# Antibody contacts with Arabidopsis self-incompatibility S1

The target was the Arabidopsis plant self-incompatibility protein S1, or possibly one domain of it. The site, approached by an antibody Fv, covered strands and loops where hydrophobic and charged side chains lay close together.

Target sequence: MNRFLFFISFIAIYSRVNEACEKNEIVIINDLGPGRILQYHCRYPKKDFGVQYLNFDAIKTIQLRDEGFNITKWHCLLKHGLNMRYHKDILVYSQNTRAPQCGQVRVWTARLGMIWFKASYDVPSGRSLYWDY

Starting Fv: VH: EVQLQQSGPELVKPGASVKISCKASGYDFFLSKIHWVKQSHGKSLEWVGYTAWYSGATGYNQKFKSKATLTLDNSSRTAYMELRSLTSEDSAVYYCVRLVVDDSGKEYIYWGQGTTLTVSS VL: DIKMTQSPSSMYASLGERVTITCKASQGVLNYLSWFQQKPGKSPKTLIYRASNLDDGVPSRFSGSGSGQDYSLTISSLEYEDMGIYYCLQRYSEPQTFGAGTKLELK

Modelled complex:
């Protein structure tokens, strides 16, 4: 009786904590213009997701949880243009503290001249990165 | 469910300004473009411009660049279109339109209910 | 600006009839073309996106086709509820531009 009630209480507490920590998100947006394809290649130390393609106006959302300070470092190589000559390899998300972060958003918008960044919808426009080529 | 809620009808005098609001809801509002469309006399449709939540970028139809100002208020999840120096030519129904495109290329297009603007002396 | 020439401007059709509405762009739009239906007093409703993709909840009697500059919306068998005004939209180039509309009325 008491061991069963204790186990139920522990599961309920654990479940509530997990539901309270929303996943973090990396958002990649192709705003290059119609007919222009964005190539993206995302990876972090545990997994490489391979080369993917994103049509104009399309949005890729990658949901993740922090897995460790030295593990949760995500890079995405973005490319576009003739022969994919425009490119930028970006640290798109990093776990910045030993405690897991929750509900963090990192928005990366590919435009012809620059890549725009926004860390949340509440901040003004963030930094911009020039393409390498 | 309701995706976009526009402000109510406006009756204004020539020369005035008006600010039409479009409140977005839903988990992914932040990932959308908000477009504005003018419909004159219940037939003619014209694209006014857009604002992108995810970047803050704004684009205008050159025809409306001196007439309209498009803004976002992130804290209230509201897009605004201000129309200035109103004339009877500005009398129309104005729509906000939310566009989201997923990574498969599927488009999710949501139209607001429209805001009727009447400019009358 | 890309001019969208929509034909016809209006038409009458009988129930069960096959209806085709066309939209010609002044330059290629790479299938960045949508079709909308609008009923009196209502907001437009999306029918077709990216030239040929049926929006969710749209009856299968609607189809879109075309490429380059030339696009069509087809209703395979007209139903009473299909009355209204139909618009095409290109979003390939800014400013985005609409066709002038096609009013579809019951004969």
């Amino acid at each position: 009786m008491n061991r069963f009630l204790f186990f139920i209480s522990f599961i309920a507490i654990y479940s509530r904590v997990n539901e309270a920590c929303e996943k973090n998100e990396i958002v990649i947006i192709n705003d290059l213009g119609p007919g222009r394809i964005l190539q993206y290649h995302c990876r972090y130390p545990k997994k490489d997701f391979g080369v993917q393609y994103l049509n104009f106006d399309a949005i890729k959302t990658i949901q993740l949880r922090d897995e460790g300070f030295n593990i949760t470092k995500w890079h995405c190589l973005l490319k576009h243009g003739l022969n994919m000559r425009y490119h930028k390899d970006i640290l798109v998300y990093s776990q910045n503290t030993r405690a897991p972060q929750c509900g963090q958003v990192r928005v990366w918008t590919a435009r012809l001249g620059m890549i725009w960044f926004k860390a949340s919808y509440d901040v003004p426009s963030g930094r911009s990165l020039y393409w390498d080529y | 469910e309701v995706q976009l809620q526009q402000s109510g009808p406006e009756l204004v005098k020539p020369g005035a300004s008006v600010k039409i609001s479009c409140k977005a809801s839903g988990y992914d509002f932040f990932l959308s473009k908000i477009h504005w469309v003018k419909q004159s006399h219940g037939k003619s449709l014209e694209w006014v411009g857009y604002t992108a939540w995810y970047s803050g970028a704004t684009g205008y139809n050159q025809k409306f660049k001196s007439k309209a100002t498009l803004t976002l208020d992130n804290s209230s999840r509201t897009a605004y279109m201000e129309l200035r120096s109103l004339t009877s030519e500005d009398s129309a129904v104005y729509y906000c339109v939310r566009l989201v495109v997923d990574d498969s290329g599927k488009e999710y297009i949501y139209w607001g209910q429209g805001t009727t603007l009447t400019v009358s002396s | 600006d890309i001019k969208m020439t929509q034909s016809p401007s209006s038409m009458y059709a009988s129930l069960g009839e096959r209806v085709t509405i066309t939209c010609k762009a002044s330059q290629g739009v790479l299938n960045y073309l949508s079709w909308f239906q609008q009923k009196p007093g209502k907001s437009p409703k999306t029918l077709i996106y990216r030239a040929s993709n049926l929006d969710d909840g749209v009856p299968s009697r609607f189809s879109g086709s075309g490429s380059g500059q030339d696009y069509s919306l087809t209703i395979s068998s007209l139903e009473y509820e299909d009355m209204g005004i139909y618009y095409c939209l290109q979003r390939y180039s800014e400013p985005q531009t609409f066709g002038a509309g096609t009013k579809l009325e019951l004969k």

All structures and changes in binding came from computation, not experiment. H: and L: mark the antibody's heavy and light chains, each numbered sequentially, and unprefixed residues belong to the target.

## CDR-H2 and the light-chain edge

Trial 1 combined H:A57D and L:Y32I and ranked worse than the start. In CDR-H2, H:Ala57 had rested against Trp116, whereas the aspartate paired with Arg111 but sat near the like-charged Asp31. In CDR-L1, L:Tyr32 had covered Pro34 and Phe56, while isoleucine only grazed Pro34. Either repulsion or lost packing could explain the drop.

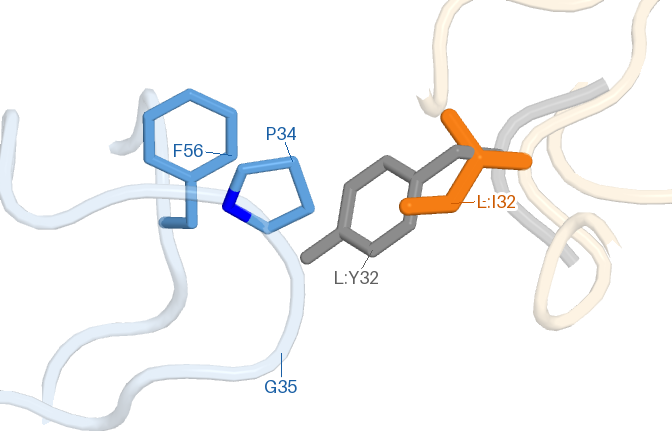
L:Y32I beside Pro34, Gly35 and Phe56, with the old side chain gray, the new one orange and target residues blue. The close-ups each come from a single predicted structure, whose polar contacts are dashed; the text counts only contacts that most of the models share.

With H:S55R, H:V101A and L:R50E in trial 2, predicted affinity was far lower. H:Ser55 had touched Thr109 and Trp116, H:Val101 had lain against Asp57 and Ala58, and L:Arg50 had lacked a stable partner. The variant could not be placed reliably, so the cause remained unclear.

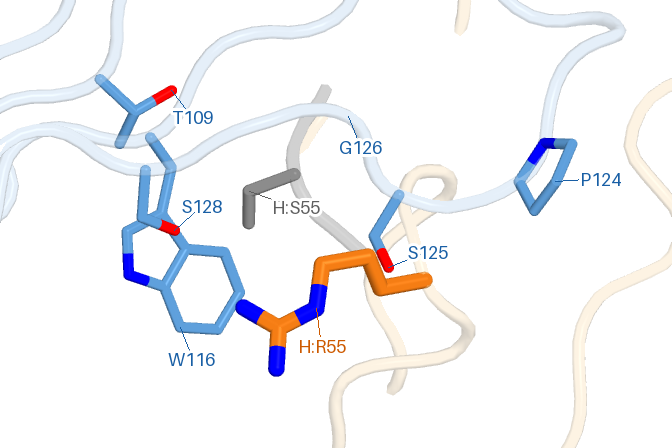
H:S55R near Thr109 and Trp116, with the variant overlaid on the earlier pose.

Trial 3, H:Y27P with L:Y32I, ranked worse, leaving the start as the running best. Neither H:Tyr27 nor its replacement in CDR-H1 held a target contact, and L:Ile32 lost both Pro34 and Phe56. That surface probably suited a broad aromatic ring, although the proline may also have disturbed its own loop.

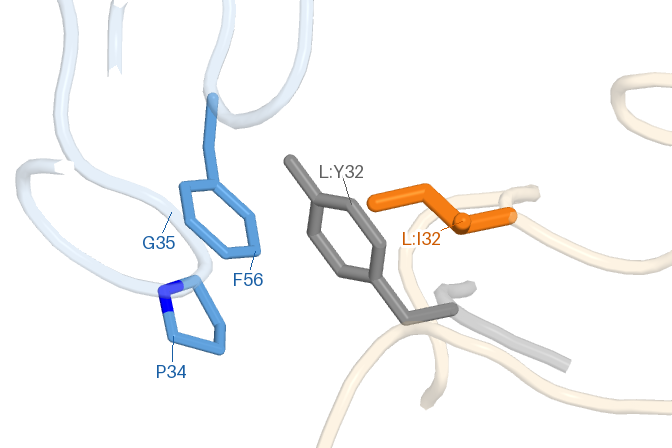
L:Y32I with Pro34, Gly35 and Phe56.

## The heavy-chain loops and their neighbours

The predicted effect of H:F30M, H:G56S and H:D103A in trial 4 was positive. H:Met30 kept the packing against Tyr121, and H:Ser56 added a hydrogen bond to Lys118. In CDR-H3, H:Ala103 gave up a salt bridge to Lys60 but still packed there and retained the backbone hydrogen bond to Ile59, suggesting that the charge pair was dispensable. Framework H:Asn74 also gained a hydrogen bond to Asp122. All three swaps were carried forward.

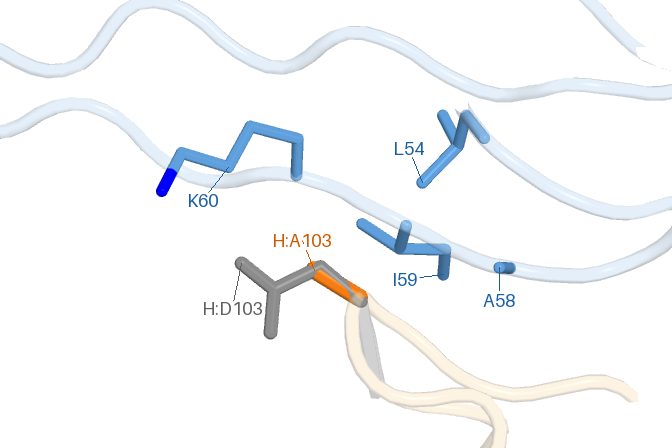
H:D103A beside Ala58, Ile59 and Lys60.

Trial 5 introduced H:A57F and H:G105D, which together were expected to help. Where alanine had only brushed Arg111, H:Phe57 spread over Arg111, Met114 and Trp116, side chains well suited to meeting a flat ring. H:Asp105 packed and hydrogen-bonded with Asn55, which glycine had not engaged. Either gain could have mattered, and both swaps joined the running best.

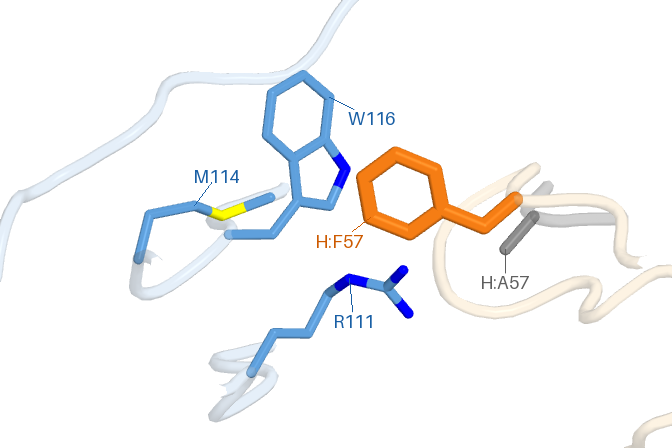
H:A57F with Arg111, Met114 and Trp116.

H:L31I and H:D102Y lowered predicted affinity in trial 6. The CDR-H1 isoleucine kept Ile59 but traded leucine's contact with Val27 for Tyr121. H:Tyr102, like the aspartate before it, merely skimmed Ala58 and Ile59. Leucine's shape may have fitted better, while the added ring found little to pack against.

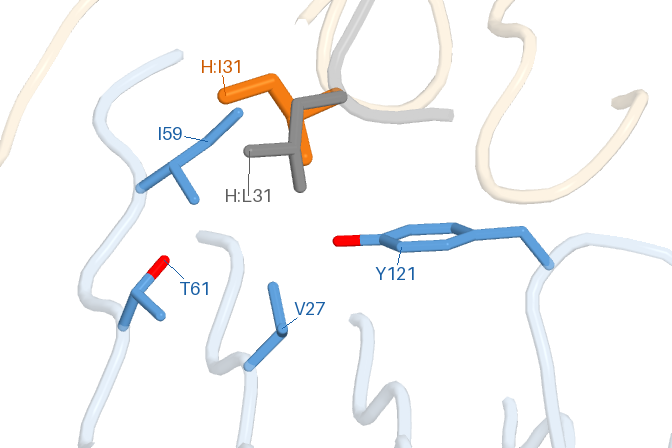
H:L31I among Val27, Ile59, Thr61 and Tyr121.

Trial 7 paired H:Y50F with L:Y32E and ranked far worse. H:Phe50 lost tyrosine's faint contact with Arg111, L:Glu32 left Pro34 and Phe56, and H:Leu31 slipped off Val27. A carboxylate was probably a poor replacement for a ring on that nonpolar loop surface, though its effect was not isolated.

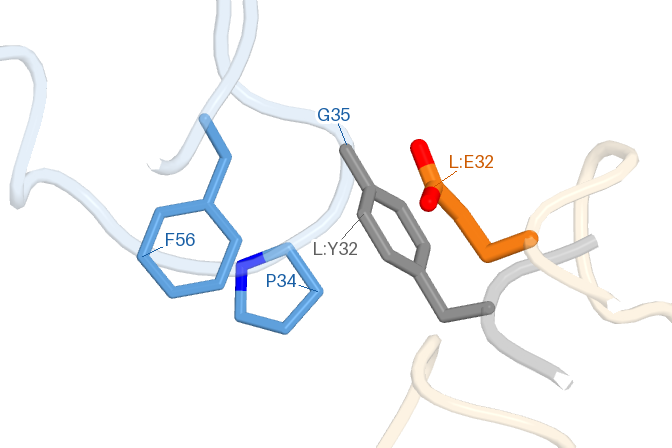
L:Y32E near Pro34, Gly35 and Phe56.

## Around Arg111, Lys118 and Tyr121

For H:M30T, H:S55D and H:A103D in trial 8, the predicted effect was strongly negative. H:Thr30 still met Tyr121, and H:Asp103 restored the Lys60 salt bridge. H:Asp55 replaced serine's light contacts with a bridge to Arg111, close to the negative Asp31. The pose shifted, separating H:Leu31 from Ile59 and H:Phe57 from Trp116. The new charge pairs apparently could not offset the repulsion and lost packing.

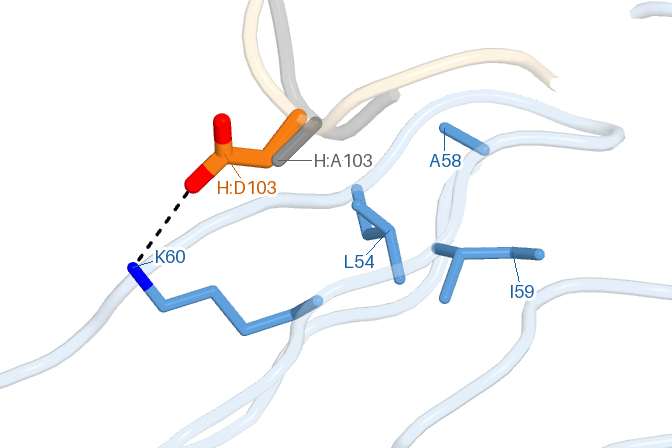
H:A103D beside Ala58, Ile59 and Lys60.

Trial 9 made H:Y54V, H:S56D and H:D105S and left predicted affinity about unchanged. H:Val54 kept Ile29 and added Val107 and Tyr121. H:Asp56 turned the Lys118 hydrogen bond into a salt bridge and reached Pro124 and the Ser125 backbone. H:Ser105 still hydrogen-bonded to Asn55 but no longer packed there, and H:Leu31 lost Val27. Gains and losses may have cancelled, and the swaps were not kept.

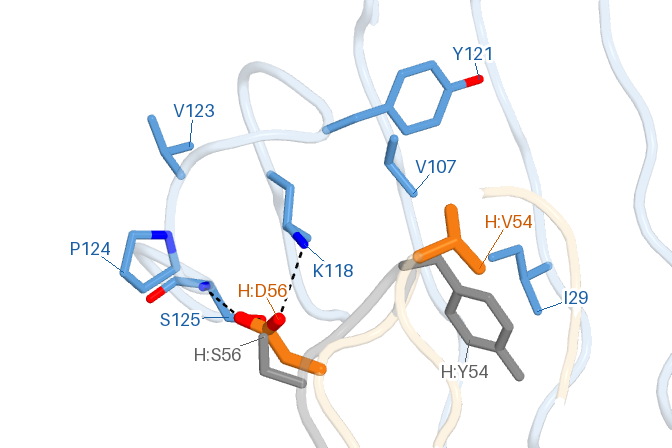
H:Y54V and H:S56D with Ile29, Val107, Lys118, Tyr121 and Pro124.

Together, H:M30T, H:W53Y and H:S55D were expected to hurt in trial 10. H:Thr30 stayed on Tyr121, and H:Tyr53 hydrogen-bonded to that residue's backbone where tryptophan had made only glancing contact. H:Asp55 again bridged to Arg111 beside Asp31, consistent with a penalty for bringing the two acids together.

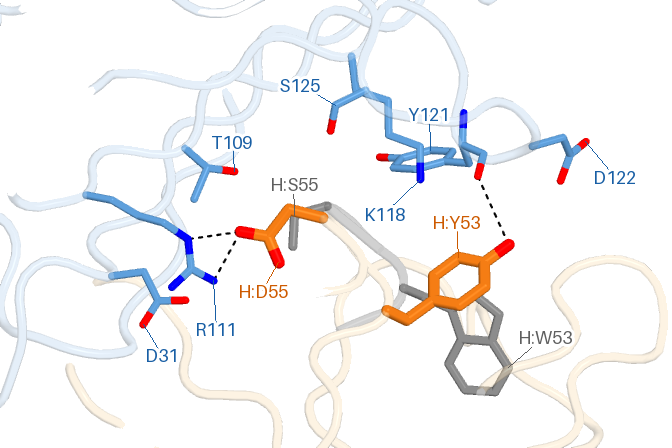
H:S55D and H:W53Y with Asp31, Arg111, Lys118 and Tyr121.

In trial 11, H:M30H with H:V100R gave higher predicted affinity and became the running best. Histidine lay against Tyr121 as methionine had, and neither H:Val100 nor H:Arg100 steadily touched the target. H:Leu31 gained packing against Thr61, but the contacts did not clearly explain the improvement.

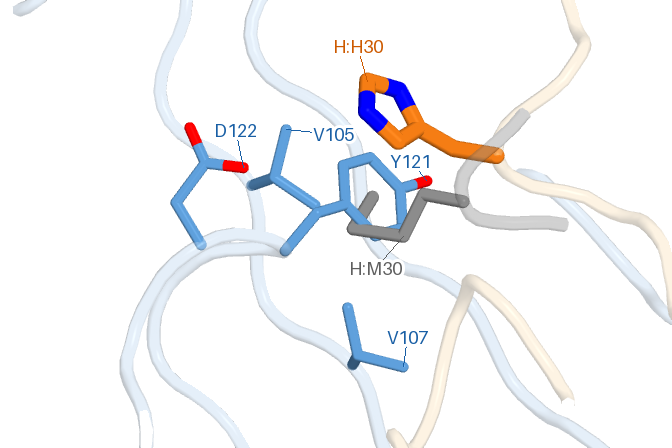
H:M30H near Val107, Tyr121 and Asp122.

## CDR-H2 on the strand face

Trial 12, H:Y54M plus H:F57L, ranked far worse. H:Tyr54 had covered Ile29 and Ile59, whereas methionine kept Ile29 and exchanged Ile59 for Val107 and Tyr121. H:Leu57 retained Arg111 but lost Trp116, and H:Leu31 also came off Ile59. Reduced cover of Ile59 and Trp116 was a plausible cause.

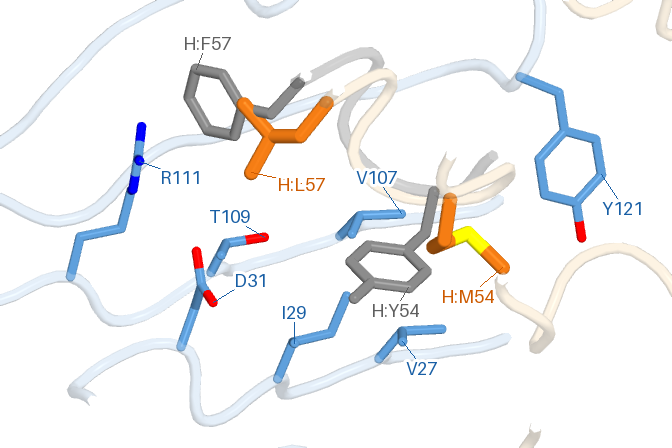
H:Y54M and H:F57L with Ile29, Val107, Arg111 and Tyr121.

Predicted affinity with H:Y54K and H:D102I in trial 13 was much lower. H:Lys54 left Ile29 and Ile59 for Val27 and Tyr121, forming hydrogen bonds with Lys118 and Tyr121. H:Ile102 remained as marginal a contact as aspartate, and H:Leu31 lost Thr61. A charged side chain probably suited the isoleucine patch poorly.

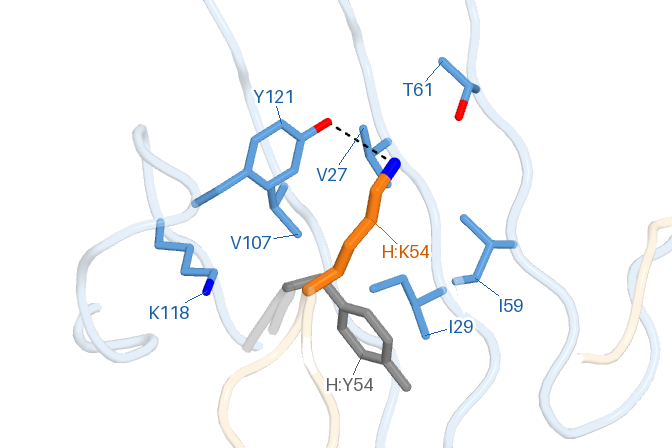
H:Y54K among Val27, Ile29, Ile59, Lys118 and Tyr121.

Trial 14 combined H:H30L, H:S55M and H:V101M and was expected to hurt greatly. H:Leu30 and H:Met101 preserved their predecessors' contacts, while H:Met55 pressed against Thr109, Trp116, Lys118 and Ser125 more fully than serine. Elsewhere, H:Leu31 lost Ile59 and Thr61, and L:Tyr32 lost Pro34. The extra bulk may have pried those parts of the interface apart.

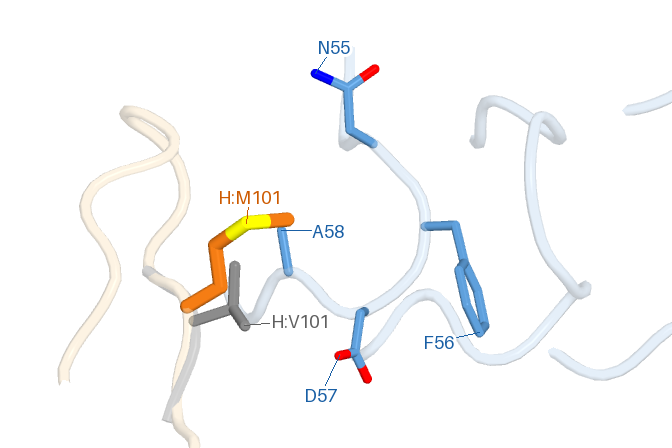
H:V101M beside Asn55, Phe56, Asp57 and Ala58.

## The whole interface

The overall best design came from trial 11 and ranked far better than the start. It carried H:F30H, H:G56S, H:A57F, H:V100R, H:D103A and H:G105D, and its interface was modelled with confidence.

Final Fv: VH: EVQLQQSGPELVKPGASVKISCKASGYDFHLSKIHWVKQSHGKSLEWVGYTAWYSSFTGYNQKFKSKATLTLDNSSRTAYMELRSLTSEDSAVYYCVRLRVDASDKEYIYWGQGTTLTVSS VL: DIKMTQSPSSMYASLGERVTITCKASQGVLNYLSWFQQKPGKSPKTLIYRASNLDDGVPSRFSGSGSGQDYSLTISSLEYEDMGIYYCLQRYSEPQTFGAGTKLELK

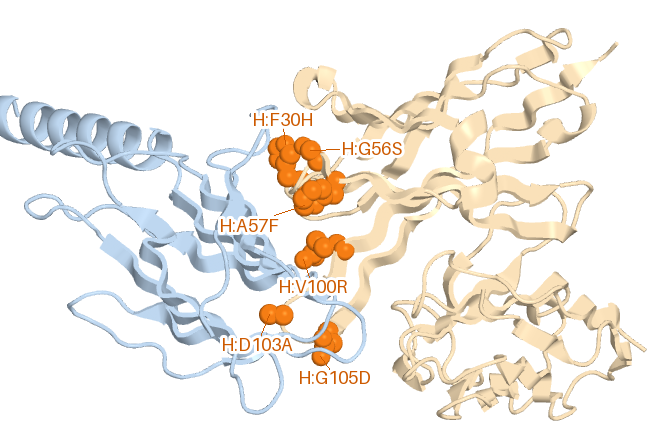
The final complex, with the target pale blue, the binder pale orange and side chains differing from the start as orange spheres.

Because swaps always came in groups, preferences at single positions remained inferences. The predictions favored broad nonpolar coverage: H:Leu31 on Val27, Ile59 and Thr61, H:Phe57 on Arg111 and Trp116, and L:Tyr32 on Pro34 and Phe56. H:Tyr54 covered Ile29 and Ile59, though valine was tolerated in one combination, and H:His30 met Tyr121.

Favored polar contacts included backbone hydrogen bonds from compact H:Val101 and H:Ala103 to Ile59, and short polar side chains at H:56 and H:105 facing Lys118 and Asn55. H:Lys33 and L:Arg91, never varied, formed salt bridges with Asp57. The predictions argued against acids near Asp31 at H:55 or H:57, bulk at H:55, lysine or methionine at H:54, and removing the rings at H:57 or L:32.